# A helical minibinder against Q9ZU90

A phenylalanine on a helix of the target, the protein with UniProt accession Q9ZU90, lay among aromatic side chains of the starting design, a 100-residue minibinder. Beside it ran a largely hydrophobic helical surface, while a more polar segment near the target's C-terminus completed the site.

Target sequence: MKTELEEEEEEEWRSVHEVLLIVLPYLHSLFELLSMIRVSRSLRDAIRDETALWTKLVIEPPLSSRLTDDILSEFSSKSAGKLKTLILRQCLMVTNKGLRRVVDANPLITKIIVPGCSGLTPEGIMECVESLSKNNHKLETLHINGVNGFTKQHLSALYTYLSSEGTIDLEVCPKCDEVRMIPSCSRESCNQKQRKCRGCWLCIPRCAECAVCLVGSDTESQEAACGNDDVLCLECWLVLPKCRFCNKPYCTNHSSRRHEIAITDAASRPSFECEACYYRAGTNPYEVDYQI

Starting binder sequence: TDQERINDYMQEANELQDEGNYELAVLMFFLAIFISREHNDKTMVAQIYNRLATLFSQMGNHELAIWWYLFALDVATELGDQETIQDVRDELERIKSQHE

This is the structural model for those sequences.
Amino acid sequence: MKTELEEEEEEEWRSVHEVLLIVLPYLHSLFELLSMIRVSRSLRDAIRDETALWTKLVIEPPLSSRLTDDILSEFSSKSAGKLKTLILRQCLMVTNKGLRRVVDANPLITKIIVPGCSGLTPEGIMECVESLSKNNHKLETLHINGVNGFTKQHLSALYTYLSSEGTIDLEVCPKCDEVRMIPSCSRESCNQKQRKCRGCWLCIPRCAECAVCLVGSDTESQEAACGNDDVLCLECWLVLPKCRFCNKPYCTNHSSRRHEIAITDAASRPSFECEACYYRAGTNPYEVDYQI
Amino acid sequence: TDQERINDYMQEANELQDEGNYELAVLMFFLAIFISREHNDKTMVAQIYNRLATLFSQMGNHELAIWWYLFALDVATELGDQETIQDVRDELERIKSQHE
Repeated sequence: MKTELEEEEEEEWRSVHEVLLIVLPYLHSLFELLSMIRVSRSLRDAIRDETALWTKLVIEPPLSSRLTDDILSEFSSKSAGKLKTLILRQCLMVTNKGLRRVVDANPLITKIIVPGCSGLTPEGIMECVESLSKNNHKLETLHINGVNGFTKQHLSALYTYLSSEGTIDLEVCPKCDEVRMIPSCSRESCNQKQRKCRGCWLCIPRCAECAVCLVGSDTESQEAACGNDDVLCLECWLVLPKCRFCNKPYCTNHSSRRHEIAITDAASRPSFECEACYYRAGTNPYEVDYQI
Repeated sequence: TDQERINDYMQEANELQDEGNYELAVLMFFLAIFISREHNDKTMVAQIYNRLATLFSQMGNHELAIWWYLFALDVATELGDQETIQDVRDELERIKSQHE
């Protein structure tokens, strides 16, 4: 015969199970899954038994900066060979060996999306794609922008391993004849003249935020805080947060470079200092000399 | 409304965390996160990340606490939320000093 306390404990147990069933369909982030596994053995066992949760592995910033080959292998092993989609964004510490281990352990992968993974090479990507092509498997999606050194020969060979409707996010740039990513341009004047603004980031000046071309009347281009001669269209410049000192914004991809300004006045607007303004102030030799 | 649901989940999660019921607290925080992300409520997302970090710190899992604090810091920096940035930095420094 159960006591009131034991009945309350059963009620809480059922509430945990009921809430878990509601949460499970929304668990797509690897880190969310790993966090729940570390809460209790009960959650770990329930999540472990749901191997369908591990068919997609997504790792993005800020987690990307800490992902090594060994950590990647540990995370991918949770799929038990059933991984279908691998998304690694800006995982700079992942090498060809790390990617190959995941691909070899997961022969069902149809989507490889690895933008900004500069530790990878064309040869490493080729080896992974060749490995997946065994047993008549067809890759559907290959996004590899940010991996340097792809040639036309690489691109041609990659297409022999893809399904007939498979996509690669690189193509031959019509301006420089190099294999590059060719951004889409949403500017209305370019929809009918896409050949004029079709070109890679090196050939066509574009807004760093929305990728619209900035050819022709360049009076609409605005300077960004991002450096490397990055510019913005007026529309993006107007809506992006600005450095308090130089009034230049970062694009969204570079927003992590903002230095927050300590604010003790609750009426003050949120603001930041860009790297250029921050380091100029911090390295002023005359200020340092006066304080010393 | 969905904002009321978020607030209710957060209050319940905080109470459960204070009681040491970490299983249900984490699940309530994740319910709040999913609604907050659907509505692009980045302020609430940063607060929930900070709460998750505190929960894992209380459980003694400092590695996960650091990761959730870093997620909170990333969103707070995007928002320019100086109070959250400072709070998170203080907590990260405290954890770091305990493990050096």

Each candidate was compared with the template, the best design at that point. All structures and all shifts in binding were computational predictions, and none was checked by measurement.

## The edges of the interface

The first candidate combined Leu24Met in binder helix 2 with Leu70Arg in helix 4. Leu24 had touched target Val16 and Val19, while Leu70 had no stable partner. Predicted affinity was slightly higher, and both changes entered the template. Met24 met the same valines, Arg70 stayed free, and binder Trp67 lost target Leu63, so the contacts did not explain the gain.

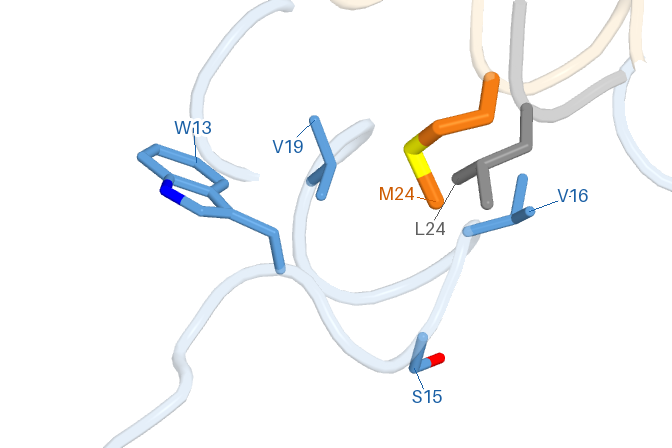
Leu24Met near target Val16 and Val19, with the old side chain gray, the new one orange and target residues blue. The close-ups each come from a single predicted structure, whose polar contacts are dashed; the text goes by what most predictions agree on, which may be fewer bonds.

Next came Met24Leu with Glu78Asp. Met24 had rested on target Val16 and Val19, and Glu78 on target Thr252. The pair was predicted to be tolerated, with no gain, and the template stood. Leu24 kept only Val16, while Asp78 formed a salt bridge with target Arg258. Surface charge pairs compete with water, which may have limited its value.

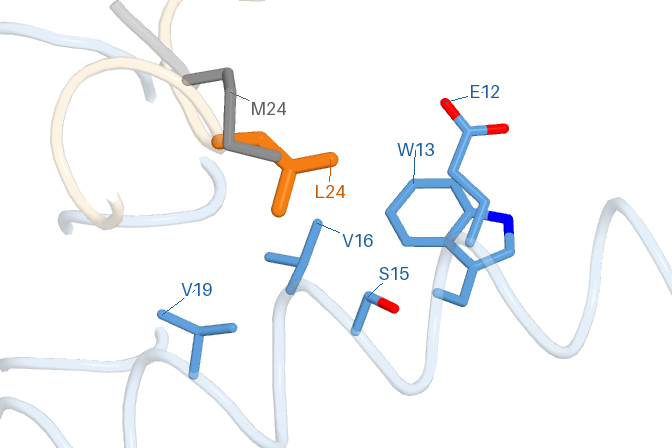
Met24Leu beside target Glu12, Val16 and Val19.

Met24Leu, facing the same valines, was then paired with Gln86Phe, at a helix 5 position without a lasting target contact. Predicted affinity stayed about level, and neither change was kept. Leu24 held both valines, and binder Glu23 lost target Leu43. Phe86 found no partner, so its ring presumably buried nothing useful.

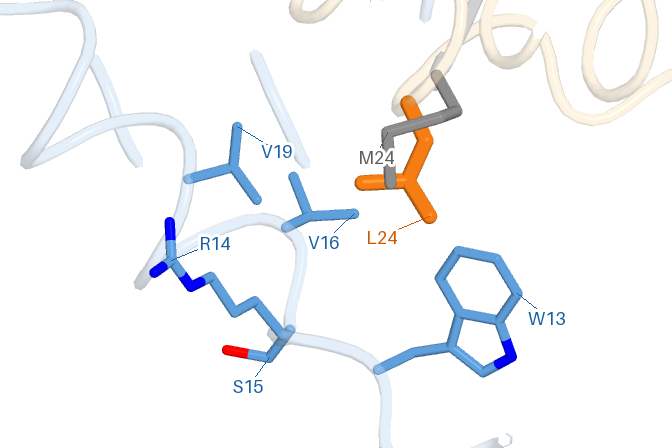
Met24Leu with target Trp13, Val16 and Val19.

## Helix 2 and the hydrophobic surface

Phe30Met accompanied Met24Leu in the following candidate. Phe30 had lain against target Leu27, Glu32 and Met36, and Met24 against its valines. The candidate matched the template in silico and was set aside. Leu24 retained the valines, Met30 kept Glu32 and Met36 but not Leu27, and binder Val26 reached Met36. A flexible hydrophobic chain could apparently stand in for the ring.

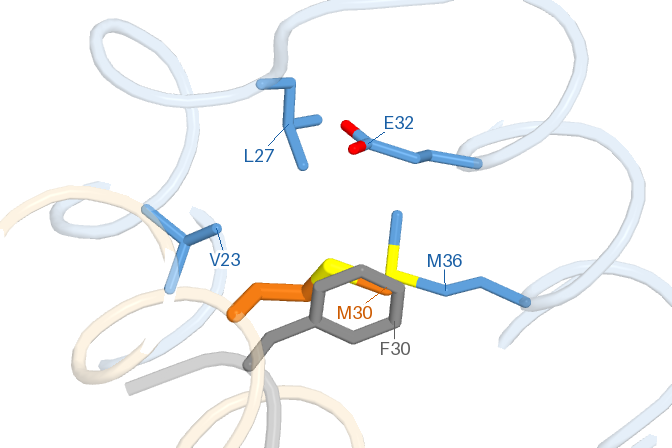
Phe30Met among target Val23, Leu27, Glu32 and Met36.

Another candidate joined Met24Leu to Ile33Leu. Met24 had contacted target Val16 and Val19, whereas Ile33 had no steady contact. This pair was predicted to improve binding and became the template. Leu24 touched only Val16, and Leu33 just grazed target Glu32, which hardly explained the result. The earlier neutral candidates with Leu24 pointed toward Leu33, perhaps because leucine suits a helix better than β-branched isoleucine, but neither change was tested alone.

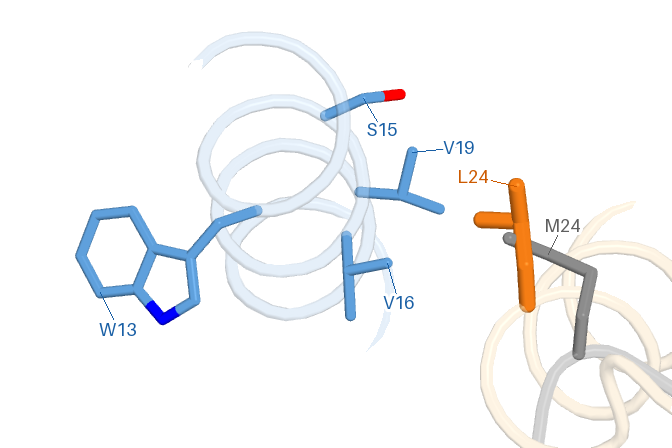
Met24Leu alongside target Ser15, Val16 and Val19.

## The surroundings of target Phe31

Leu33Ile was combined with Phe71Trp. Leu33 had brushed target Glu32, and Phe71 had spanned target Phe31 and Pro62. The candidate was predicted to bind more weakly and was dropped. Ile33 made no stable contact, and Trp71 retained only Phe31. The larger ring may have fitted poorly beside the proline, although position 33 could also have accounted for the loss.

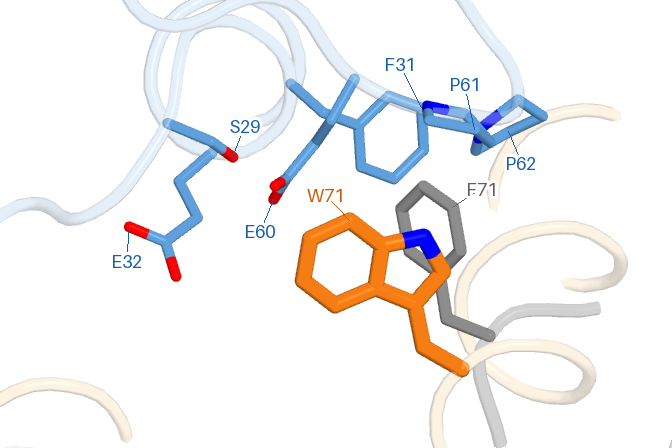
Phe71Trp near target Phe31, Pro61 and Pro62.

Phe30Arg and Arg89Lys followed. In this template, Phe30 had covered target Val23, Leu27, Glu32 and Met36, and Arg89 had formed a salt bridge with target Glu260. The changes were predicted to be severely damaging and were discarded. The binder could not be placed reliably, leaving its new contacts unknown. Forcing a charge onto a mostly nonpolar patch was a plausible cause, though the shorter lysine could have contributed.

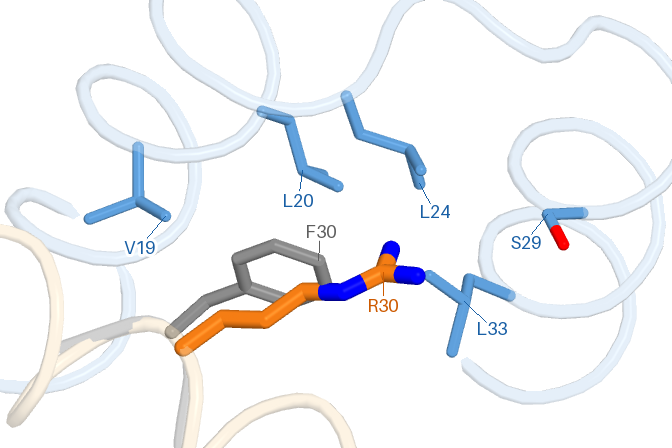
Phe30Arg, with the old binder overlaid on the new pose, near target Val19, Leu20 and Leu24.

Leu33Ile was next tried with Leu64Phe. Leu33 had skimmed target Glu32, and Leu64 had touched target Phe31, Ser35 and Arg38. Predicted binding was essentially unchanged, so the template remained. Phe64 kept those partners and added target Leu34, while Ile33 had none. Binder Trp68 lost target Glu32, and binder Arg89 lost its salt bridge. The ring's wider reach may have offset a cost elsewhere.

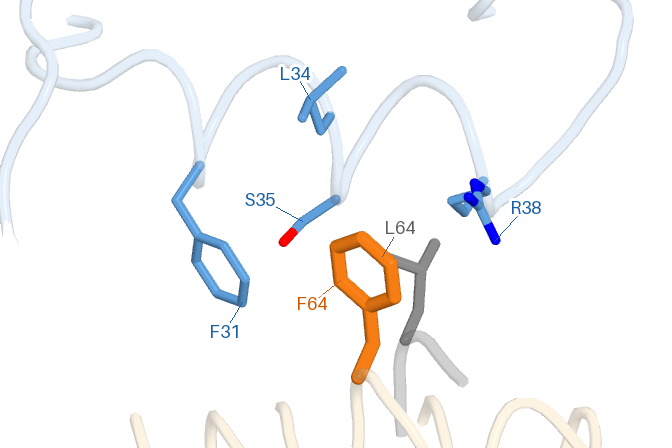
Leu64Phe against target Phe31, Leu34, Ser35 and Arg38.

## Helices 3 and 5

Gln86Glu came together with Leu33Ile. Gln86 had no persistent partner, and Leu33 only its glancing contact with target Glu32. The candidate underperformed in silico and was not retained. Neither new residue engaged the target, though binder Phe34 gained target Val23. The contacts left the decline unexplained, and either the added negative charge or the return to isoleucine might have been responsible.

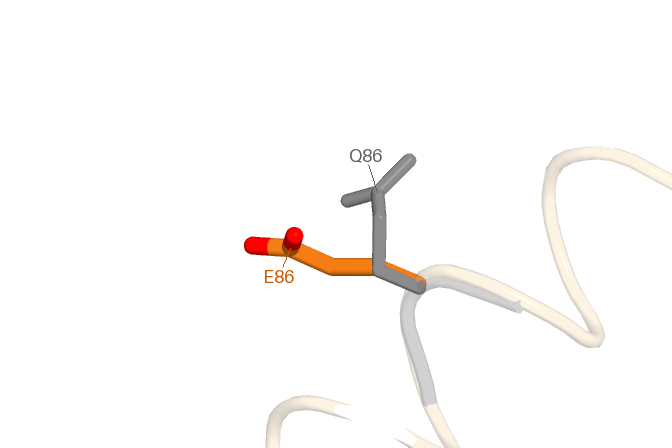
Gln86Glu, with the old binder overlaid on the new pose and no target residue close enough to draw.

Met59Leu, made alone, altered a helix 3 residue that had leaned on target Val39. It was predicted to be neutral and was not adopted. Leu59 kept Val39, suggesting that either aliphatic chain could cover it. Elsewhere, gains and losses may have balanced: binder Leu27, for example, traded target Val16 for Met36.

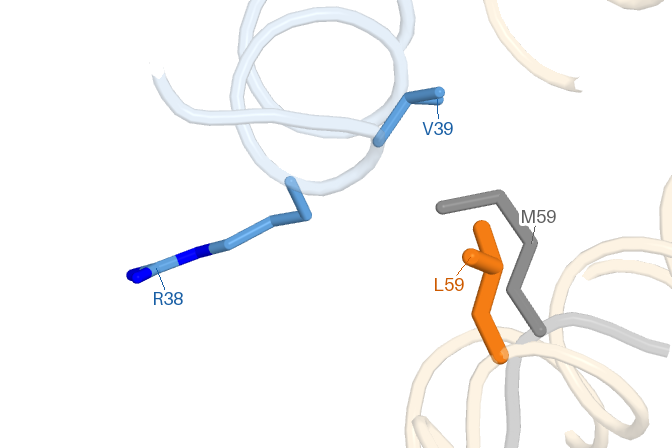
Met59Leu next to target Arg38 and Val39.

Ile85Phe replaced a helix 5 residue that had no steady target contact in the template. This single change was predicted to be slightly advantageous and was carried forward. Phe85 reached target Glu260, Ile263 and Pro270, and binder Gln82 settled against target Ser268. The longer, flat side chain probably bridged a gap to nonpolar surface. Loss of the salt bridge from binder Arg89 to Glu260 may have limited the benefit.

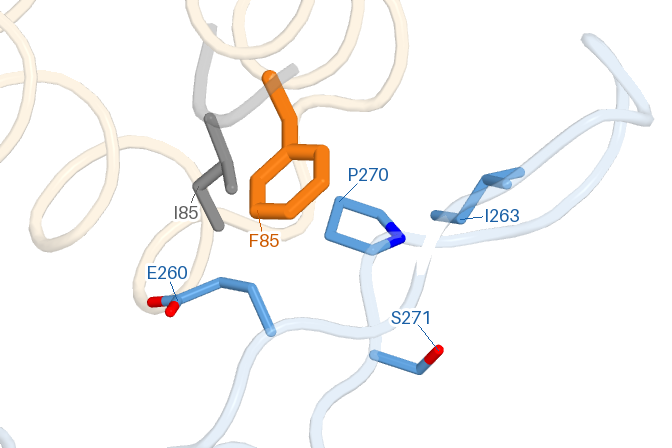
Ile85Phe facing target Glu260, Ile263 and Pro270.

Leu33Ile, Gln82Asp and Phe85Ile were then applied together. Leu33 now had no stable contact, and Phe85 had met target Glu260, Ile263 and Pro270. Gln82 had touched Pro270 and hydrogen-bonded to the backbone of target Ala266 and Ser268. Predicted affinity was lower, and the template stayed. Neither isoleucine engaged the target, and Asp82 scarcely reached Pro270. Aspartate is shorter than glutamine and lacks its hydrogen-bond donor, which could explain the lost backbone bonds, but its share of the decline was not isolated.

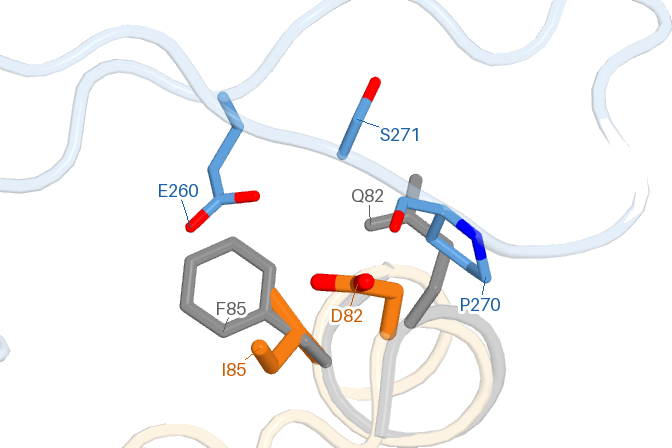
Gln82Asp and Phe85Ile, with the old binder overlaid on the new pose, near target Glu260, Pro270 and Ser271.

## The target surface from Tyr26 to Val39

The next candidate carried Met59Leu, Leu64Phe and Trp67Tyr. On the target, Met59 had touched Val39; Leu64 had touched Phe31, Ser35 and Arg38; and Trp67 had touched Phe31 and Pro62. It was predicted to bind more tightly and became the template. All those contacts survived, while Phe64 added target Leu34, Tyr67 hydrogen-bonded to target Arg66, and binder Phe56 gained Arg38. Broader packing and a well-placed hydroxyl may have worked together. Met59Leu alone had been neutral, but the aromatic changes could not be credited separately.

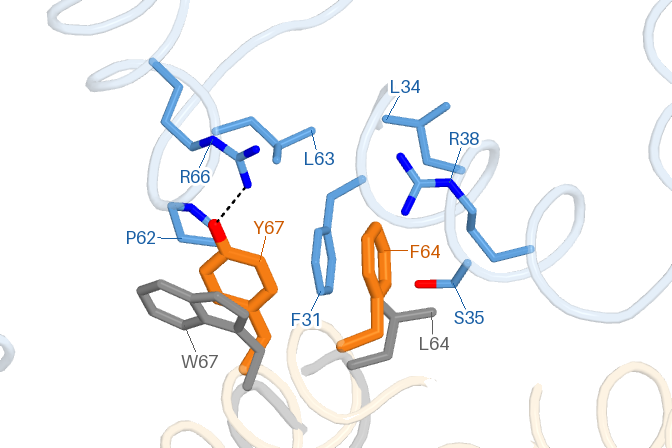
Leu64Phe and Trp67Tyr with target Phe31, Leu34, Pro62 and Arg66.

Leu59Tyr changed the binder residue resting on target Val39. It was predicted to impair binding and was rejected. Tyr59 kept Val39 and even hydrogen-bonded to its backbone, but binder Phe56 lost target Arg38. The bulky ring may have disturbed neighboring packing, or its new bond may not have repaid the cost of stripping water from the hydroxyl.

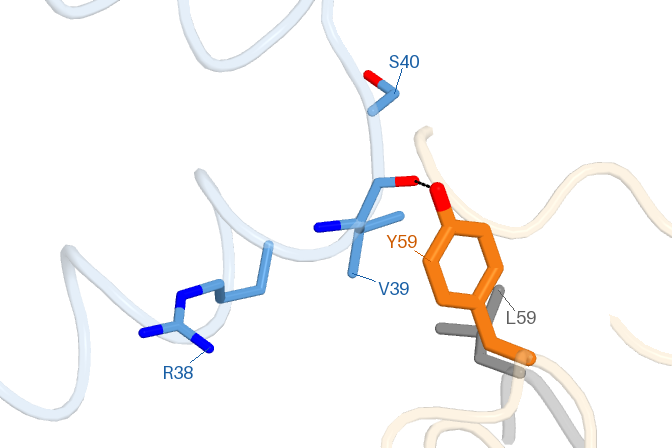
Leu59Tyr beside target Arg38, Val39 and Ser40.

Phe34Ile replaced a helix 2 ring that had lain against target Tyr26 and Leu27. Predicted affinity was slightly lower, and Phe34 stayed. Ile34 touched target Val23 and Tyr26, and neighboring contacts rearranged. Farther away, binder Tyr67 lost its bond to target Arg66, and binder Phe85 lost target Ile263. The smaller, branched side chain may have subtly reseated the binder.

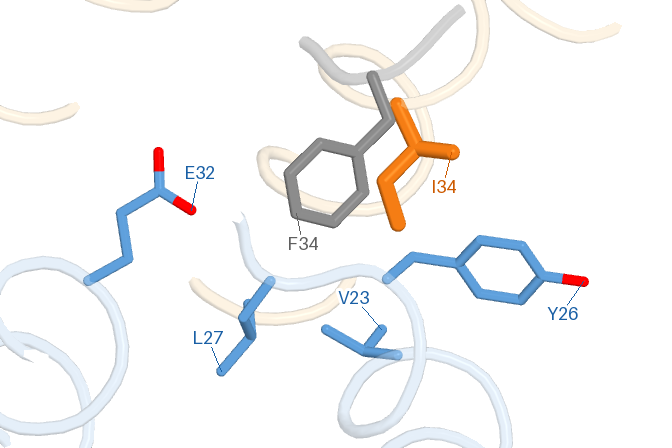
Phe34Ile near target Val23, Tyr26 and Leu27.

## The whole interface

The best design was the template produced by Met59Leu, Leu64Phe and Trp67Tyr, which also carried Ile33Leu, Leu70Arg and Ile85Phe. It far outperformed the start in silico, and its interface was modelled with confidence.

Final binder sequence: TDQERINDYMQEANELQDEGNYELAVLMFFLALFISREHNDKTMVAQIYNRLATLFSQLGNHEFAIYWYRFALDVATELGDQETFQDVRDELERIKSQHE

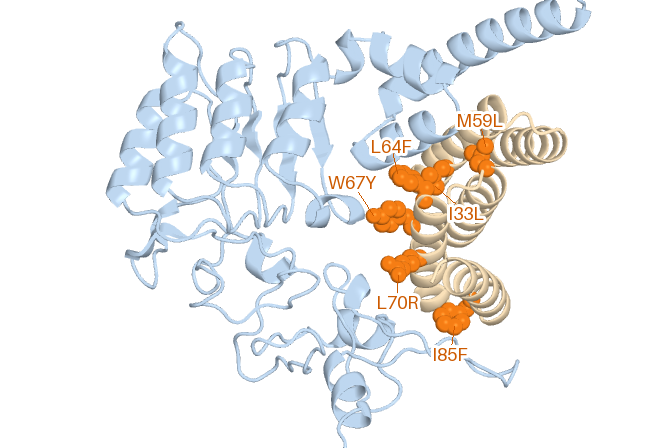
The final complex, with the target pale blue, the binder pale orange and side chains that differ from the start as orange spheres.

The predictions favored a hydrophobic face on binder helix 2, with Leu24, Leu27, Phe30, Leu31 and Phe34 covering the target surface from Val16 to Met36. Methionine appeared acceptable at binder positions 24 and 30, and leucine seemed preferable at 33 despite little contact. At the rim, binder Glu23 hydrogen-bonded to target Ser40, and binder Arg37 paired with target Glu32.

Around target Phe31, the favored arrangement was aromatic: binder Phe64, Tyr67, Trp68 and Phe71, with hydrogen bonds to target Ser35 and Arg66. Binder Phe56 and an aliphatic residue at 59 covered target Val39, while binder Gln82 and Phe85 reached target Ile263 and Pro270.

The predictions argued against tyrosine at binder position 59 and, mildly, isoleucine at 34. Evidence against binder Arg30, Lys89, Trp71, Asp82 and Glu86 came only from combined changes, of which the pair that put a charge into the hydrophobic face fared worst.